Q: The target is a GCN5-related N-acetyltransferase from Shewanella, with this sequence: MDINLYSDRLKLRNLLSRDWDFFLRLHLDKDVNQYIRSIEPESDIVAKFEQRKAVWLFESGDWLTLVIERIDNSQAVGLIGFRCDDAQLRRAEVGYLIAPEQQGLGFASESLLAVTDWGALQFSMHKYIGICAHENTASRKVLEKVGFVLEGTLKQNNCVDGKWSDDCYMGLLTAQRT

The starting minibinder is: MSEDEDLSPETREKLRRRVRRILRELRGGMASEEILIELKSLYQSGVAKYLDDDDARELARLVRRYWIRLERLEEEEQ

Predicted starting complex, target first:
Amino acid sequence: MDINLYSDRLKLRNLLSRDWDFFLRLHLDKDVNQYIRSIEPESDIVAKFEQRKAVWLFESGDWLTLVIERIDNSQAVGLIGFRCDDAQLRRAEVGYLIAPEQQGLGFASESLLAVTDWGALQFSMHKYIGICAHENTASRKVLEKVGFVLEGTLKQNNCVDGKWSDDCYMGLLTAQRT
Amino acid sequence: MSEDEDLSPETREKLRRRVRRILRELRGGMASEEILIELKSLYQSGVAKYLDDDDARELARLVRRYWIRLERLEEEEQ
Repeated sequence: MDINLYSDRLKLRNLLSRDWDFFLRLHLDKDVNQYIRSIEPESDIVAKFEQRKAVWLFESGDWLTLVIERIDNSQAVGLIGFRCDDAQLRRAEVGYLIAPEQQGLGFASESLLAVTDWGALQFSMHKYIGICAHENTASRKVLEKVGFVLEGTLKQNNCVDGKWSDDCYMGLLTAQRT
Repeated sequence: MSEDEDLSPETREKLRRRVRRILRELRGGMASEEILIELKSLYQSGVAKYLDDDDARELARLVRRYWIRLERLEEEEQ
């Protein structure tokens, strides 16, 4: 599927081979990944990159991965997308990574709004979920700004570099976004 | 495969004119159900690929403005 989404400042497009250096940089950045996962071996990142470039079907459960670009200069901002959590219930989990130099400018929330709007019309999405570390206040605020609401706390749900942490389970119902 | 399926320059220009007409009508306020059906269909087709950035941004803005009515069109299909 050839995807081209727009917001005021951003264009969201499919992951391409030319994005390898940017994709690798984000996956090796300790600050970007500090609440998500331990830094992966490059071989695992290569395999992820090839899988995320492949033809995407919503019901596969694979991540849709879009590159966020600035419209004004085509500079890459980050990666964003979702994966099917339950196809019959039309529920998907969202996720994003923003490059460190592009953080604090509202790009995560702007792009998340664009991709969730698109998914709701394209796939009749019923619900989005977002999962972020309890300590990751910035990510929680991004989700809340788009309209996600805290639904639960999952105790010791993730472990990064030997440190267990709780996750916030956040939900967004598309029918109630008025 | 996808390169062979790209639209001709003439077809792209016709599509851009169709989009601009719809954007102009929607700027005027109350939108007819027929225009909203067309807006939804164009948005779902991925037409933004063929638009300049300003038209693509406005298309996205109008989809957001008419969100509730577009969502209700899906319910009325069944």

A: All structures and binding changes here are computed, and none is confirmed by measurement.

Q: Ala56, in the binder's third helix, rests against the target's Tyr6. Is Ala56Ile predicted to improve on the starting design?

A: No, it is a large step backward in the prediction, and no reliable binding pose emerges. The branched isoleucine probably needs more room than Tyr6 leaves. The starting design remains the incumbent, the best so far.

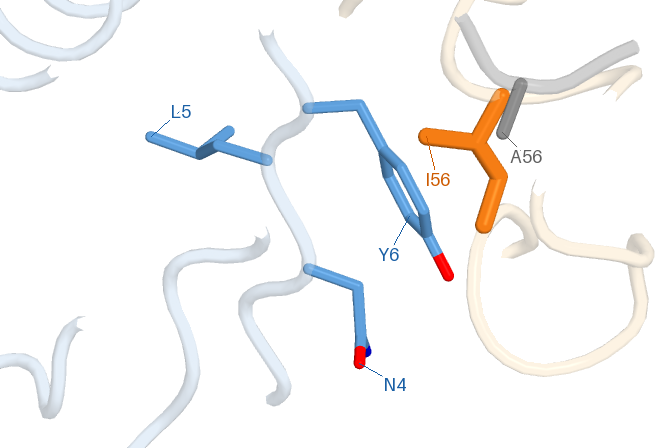
Ala56Ile overlaid on the earlier pose near target Asn4, Leu5 and Tyr6, with the old side chain gray, the new one orange and target residues blue. Throughout, dashed lines are the polar contacts of just the one model drawn; only those that persist from model to model count as bonds in the text.

Q: Binder Asp53, in the same helix, hydrogen-bonds to target Tyr6 and lies against both it and target Ile71. Is Asp53Phe likely to make the binder stickier?

A: No, it is predicted to be less sticky. Phenylalanine touches both residues but cannot form the hydrogen bond. Binder Arg57 gains contact with target Ser7, while binder Ala60 loses Tyr6, suggesting that the bulky ring shifts the helix.

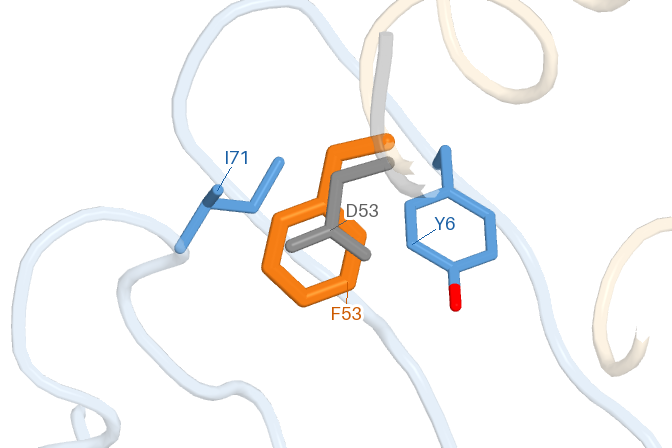
Asp53Phe beside target Tyr6 and Ile71.

Q: Further along that helix, Ala60 sits against target Tyr6 and Val63 grazes target Leu121. Which way does Ala60Asp + Val63Tyr shift affinity?

A: Sharply downward in the prediction, with no dependable pose. Aspartate may bury a charge against Tyr6, or the new tyrosine may crowd the interface. The pairing leaves the cause open.

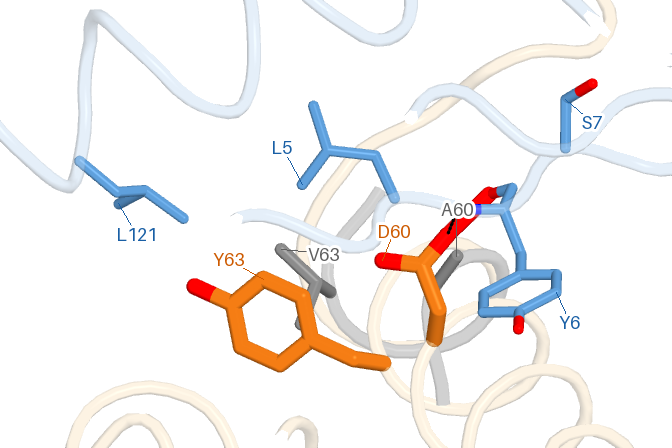
Ala60Asp + Val63Tyr with target Leu5, Tyr6, Ser7 and Leu121.

Q: The binder's loop residue Ala48 touches target Tyr6. Its third-helix Arg64 lies against target Leu113 and forms a salt bridge with Asp117, close to the like-charged Arg177. Does Ala48Pro + Arg64Glu damage binding?

A: It does; predicted binding suffers badly, and the complex has no trustworthy pose. Glutamate would repel Asp117, and proline could distort the loop, so either may be responsible.

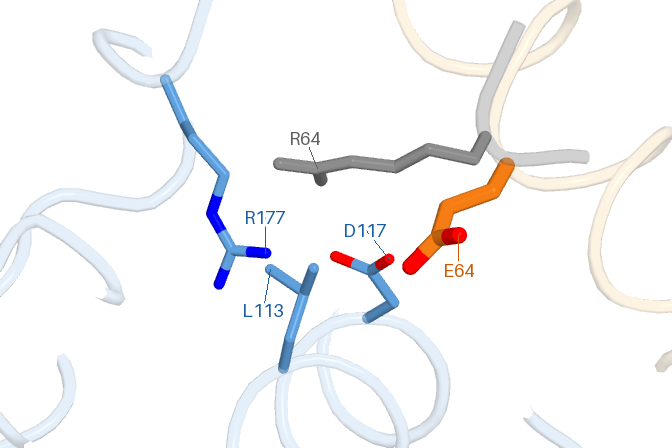
Arg64Glu overlaid on the earlier pose near target Leu113, Asp117 and Arg177.

Q: Ser32, in a binder loop, has no lasting contact with the target. Is binding with Ser32Thr stronger or weaker?

A: Neither; it is predicted to be about equal. Threonine makes no steady contact either, so its extra methyl group probably has nothing to act on. The incumbent stays.

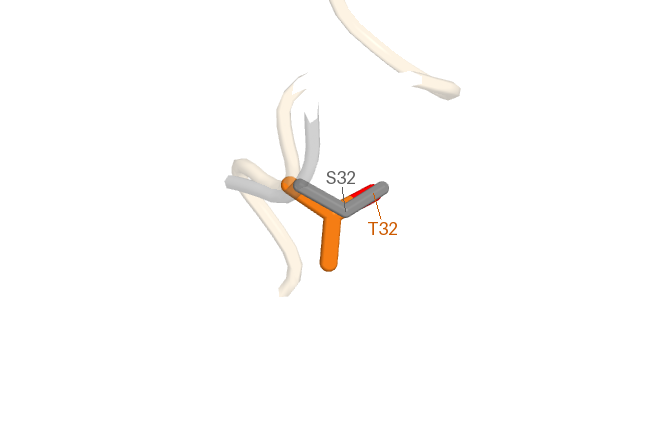
Ser32Thr, with no target residue close enough to draw.

Q: Binder Ala56 rests on target Tyr6, and binder Glu71, late in the third helix, just brushes target Thr174 and Ala175. Is Ala56Arg + Glu71Leu predicted to beat the incumbent?

A: No, it is predicted to be far worse. Leu71 meets target Ala120 and Ala175, and its binder neighbors gain contacts around target Thr174 to Arg177. Arg56 still touches Tyr6, but binder Asp53 loses its hold on that ring and binder Lys49 loses its salt bridge to target Asp2. With the Ala56Ile result, this suggests crowding at position 56, though the mutations are not separated here.

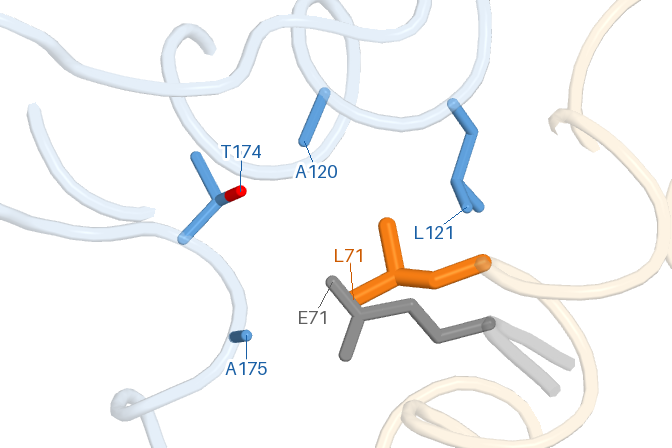
Glu71Leu among target Ala120, Leu121, Thr174 and Ala175.

Q: Ile68, in the binder's third helix, leans on target Thr178. Is Ile68Met likely to make the binder stickier?

A: No, predicted binding is essentially unchanged. Methionine trades that contact for a light touch on target Ala175, so the packing on Thr178 seems to contribute little. The incumbent keeps isoleucine.

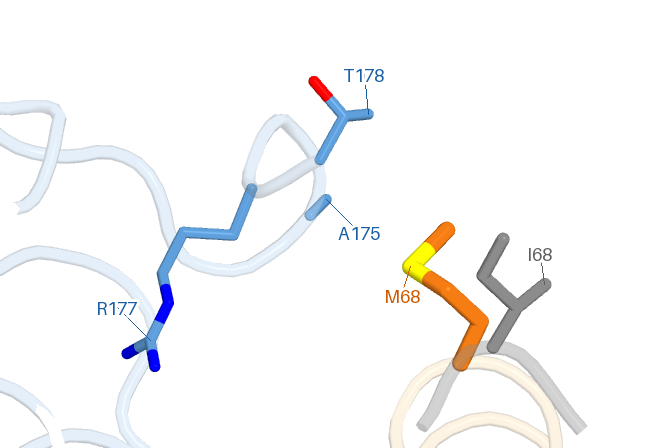
Ile68Met near target Ala175, Arg177 and Thr178.

Q: Binder Arg64 lies on target Leu113 and pairs with Asp117. In which direction does Arg64Phe move affinity?

A: Steeply downward, by prediction, leaving no credible pose. Phenylalanine removes the like-charge encounter with target Arg177, but also the salt bridge. Both replacements tried here give up the positive charge, which suggests that Asp117 needs that partner.

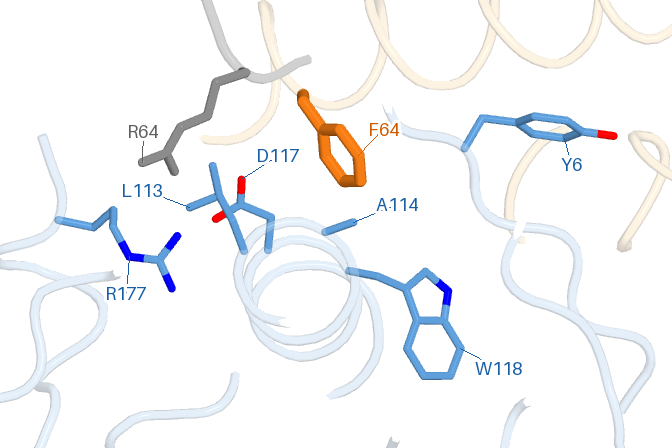
Arg64Phe with target Tyr6, Leu113, Ala114, Asp117, Trp118 and Arg177.

Q: Glu75, near the end of the binder's third helix, makes no steady target contact. Does Glu75Lys damage binding?

A: It doesn't; predicted binding improves. Lysine only skims target Ala175, but binder Glu74 now lies against target Leu121, and binder Gln78 hydrogen-bonds to target Ser124. The effect looks indirect: a positive charge in this acidic stretch may help the helix end settle. This variant becomes the incumbent.

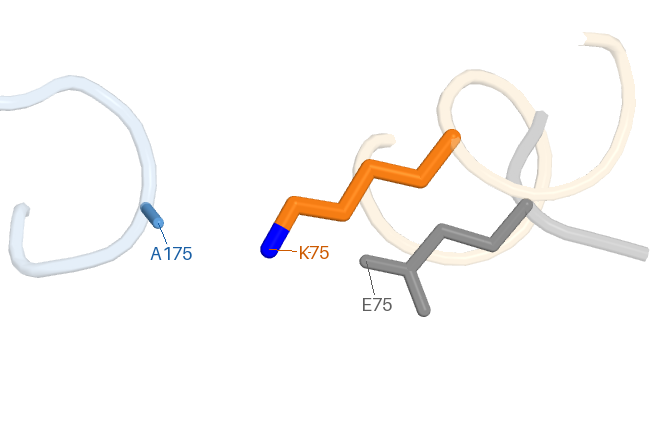
Glu75Lys near target Ala175.

Q: Binder Asp53 hydrogen-bonds to target Tyr6 and touches target Ile71, while the binder's terminal Gln78 touches and hydrogen-bonds to target Ser124. Is Asp53Ile + Gln78Lys stronger or weaker?

A: Much weaker, according to the prediction. Ile53 still touches Tyr6 and Ile71, and Lys78 only brushes target Arg90 and Ser124. Both hydrogen bonds go, binder Arg57 and Ala60 come away from Tyr6, and binder Lys49 stops packing against target Asp2. Bulk at position 53 may again disturb the fit, but Lys78 could share the blame.

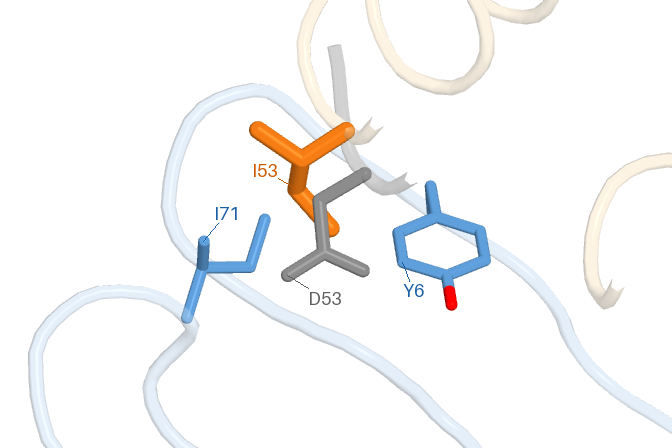
Asp53Ile beside target Tyr6 and Ile71.

Q: Glu74, in the binder's third helix, lies against target Leu121 and Ser124 and hydrogen-bonds to the serine. Is Glu74Arg predicted to be an improvement?

A: No, it is predicted to be a step backward. Arginine touches both residues without the hydrogen bond, and binder Glu71 loses the one it makes to target Thr174 in the incumbent. Ser124 probably suits an acceptor such as glutamate, and added positive charge is evidently no general recipe for this helix end.

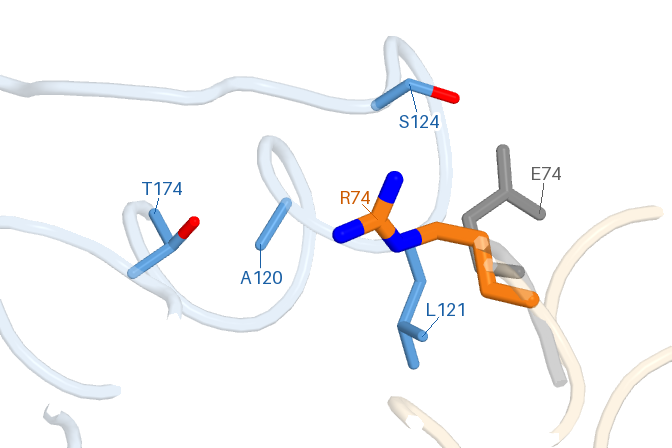
Glu74Arg with target Ala120, Leu121, Ser124 and Thr174.

Q: Arg57, in the binder's third helix, lies against target Tyr6 and Ile71 and hydrogen-bonds to the backbone of Asp8. The binder's own Glu71 hydrogen-bonds to target Thr174. Is Arg57Val + Glu71Leu likely to be stickier?

A: Yes, it is predicted to be stickier and becomes the incumbent. The contacts don't explain why. Val57 only grazes target Tyr6, Ser7, Asp8 and Ile71, and Leu71 lightly touches target Ala120, Leu121, Thr174 and Ala175. Binder Trp67, Glu74 and Gln78 also lose their respective contacts with target Arg177, Leu121 and Ser124. Leucine may suit its largely nonpolar surroundings, but neither mutation can take sole credit. Its presence here does strengthen the suspicion against Ala56Arg in the earlier pair.

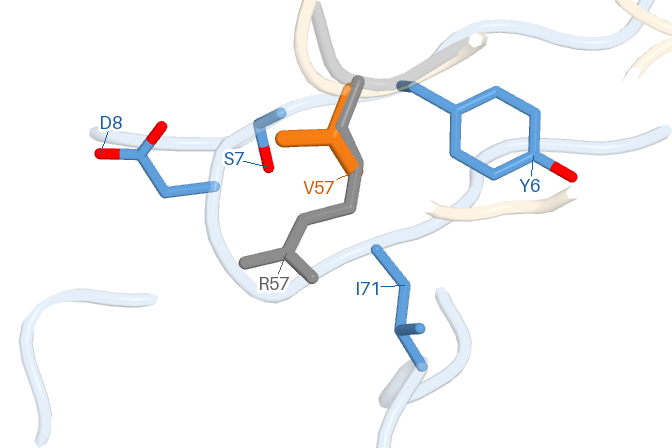
Arg57Val near target Tyr6, Ser7, Asp8 and Ile71.

Q: Gln44, in the binder's second helix, hydrogen-bonds to the backbone of target Leu121, and Arg61, in the third, forms a salt bridge with target Asp8. Which way does Gln44Asn + Arg61Leu shift affinity?

A: Downward; predicted affinity drops. Asparagine preserves the hydrogen bond, whereas leucine hardly reaches Asp8 and cannot pair with its charge. The lost salt bridge is the likelier cause, although neither mutation is tested alone.

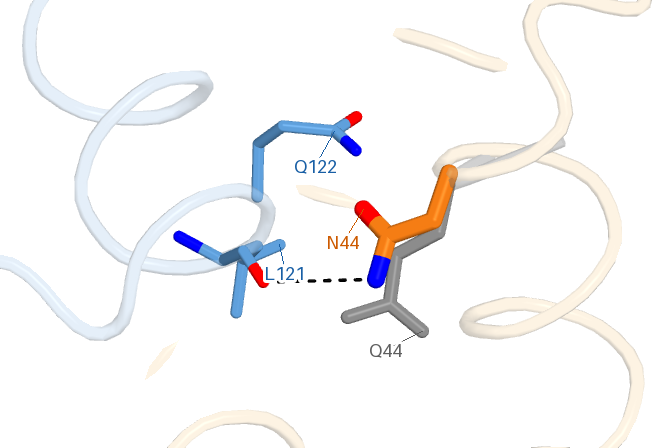
Gln44Asn beside target Leu121 and Gln122.

Q: Arg12, in the binder's first helix, has no persistent target contact. Does Arg12Gln damage binding?

A: It doesn't; predicted binding is stable. Glutamine also stays clear of the target. Binder Gln78 regains its hydrogen bond to target Ser124, apparently to little effect, and the incumbent stands.

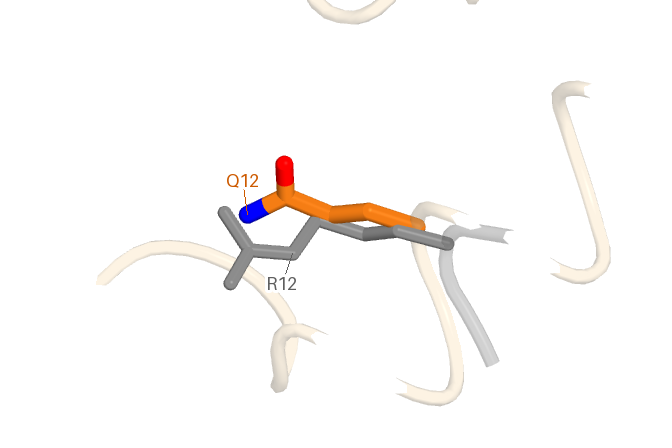
Arg12Gln, with no target residue near enough to show.

Q: Trp67, in the binder's third helix, rests on target Asp117, Ala120 and Leu121. Is Trp67Tyr stronger or weaker?

A: Stronger in the prediction, making it the new incumbent. Tyrosine keeps Asp117 and Ala120, leaves Leu121, reaches target Thr174 and Arg177, and hydrogen-bonds to the Thr174 backbone. Binder Leu71 now settles against Ala120 and Leu121, and binder Arg64 hydrogen-bonds to the backbone of target Thr178. The smaller ring probably lets its neighbors fit more closely while its hydroxyl supplies a polar anchor.

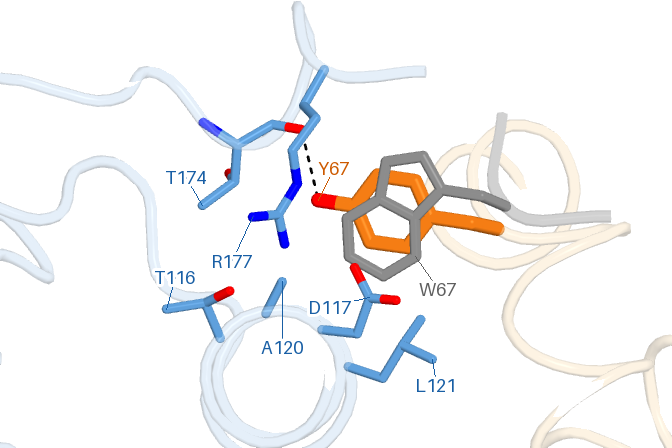
Trp67Tyr among target Thr116, Asp117, Ala120, Leu121, Thr174 and Arg177.

Q: Ile37, in the binder's second helix, makes no regular contact with the target. Is Ile37Val predicted to improve on the incumbent?

A: No, the two are predicted to be roughly equal. Valine makes no steady contact either, and trimming a methyl group here probably leaves the binding surface intact. Isoleucine stays.

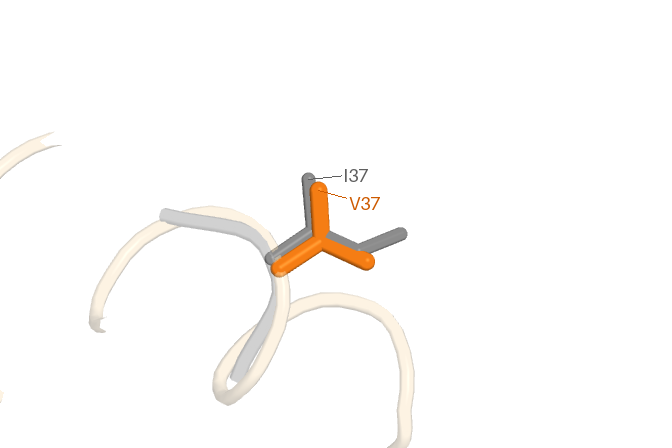
Ile37Val, with no target residue within drawing range.

Q: Binder Asp53 still hydrogen-bonds to target Tyr6 and touches target Ile71. Is Asp53Pro likely to make the binder stickier?

A: No, binding is expected to be about the same, so aspartate stays. Proline only skims those residues, while binder Val57 gains contact with target Ser7. The hydrogen bond thus appears dispensable in this design. Compact proline may fit near the start of the helix, where phenylalanine and isoleucine seem to get in the way.

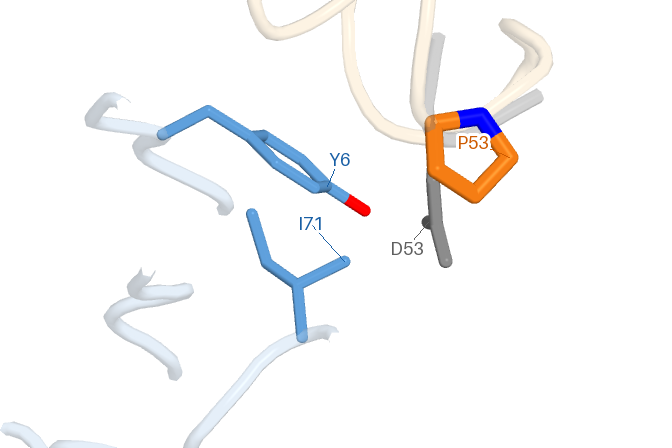
Asp53Pro beside target Tyr6 and Ile71.

Q: The binder's loop residue Lys49 touches target Asp2 and Asn4 and forms a salt bridge with Asp2. In which direction does Lys49Gln shift affinity?

A: Neither direction; predicted affinity holds. Glutamine keeps only the Asn4 contact. The salt bridge, near the target's N-terminus, may be too exposed to water to add much. The incumbent retains lysine.

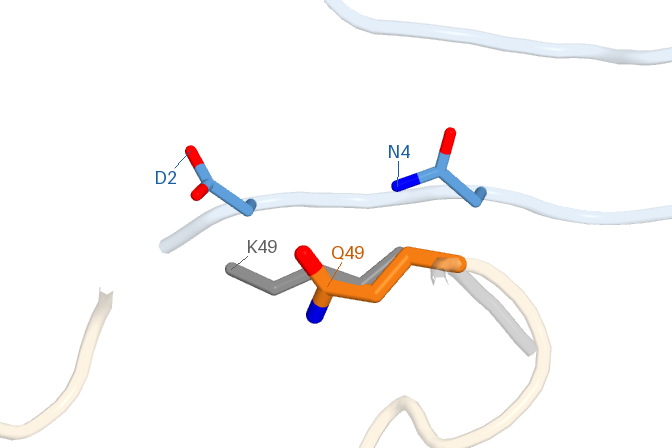
Lys49Gln near target Asp2 and Asn4.

Q: Which design comes out best overall?

A: The one carrying Arg57Val + Trp67Tyr + Glu71Leu + Glu75Lys. It is predicted to bind far better than the starting design, with a confidently modelled interface. Its sequence is: MSEDEDLSPETREKLRRRVRRILRELRGGMASEEILIELKSLYQSGVAKYLDDDDAVELARLVRRYYIRLLRLEKEEQ

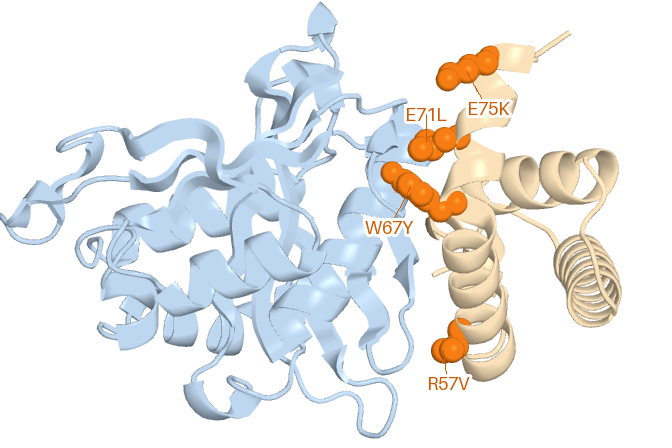
The whole final complex, with the target pale blue, the binder pale orange and the side chains that differ from the start as orange spheres.

Q: What does this target want from a binder?

A: The predictions favor a helix spanning the target's Tyr6 strand and its Asp117 to Leu121 helical face. Against Tyr6, they favor small side chains: alanine at binder position 56, probably also at 48 and 60, and compact aspartate or proline at 53. They favor binder Arg64 opposite target Asp117 and, less certainly, binder Arg61 opposite target Asp8.

Further along, they prefer tyrosine to tryptophan at binder position 67, where it reaches the backbone of target Thr174. Binder Glu74 supplies an acceptor for target Ser124, and lysine is preferred to glutamate at binder position 75. Binder Val57 and Leu71 are favored as a pair. Target Leu121 is covered by binder Tyr43, Leu70 and Leu71, with binder Gln44 bonding to its backbone, though the separate value of these contacts is untested.

The predictions argue against bulk beside Tyr6, against removing the positive charge at binder position 64, and against arginine at binder position 74. The substitutions tried at binder positions 12, 32, 37, 49 and 68 make little predicted difference.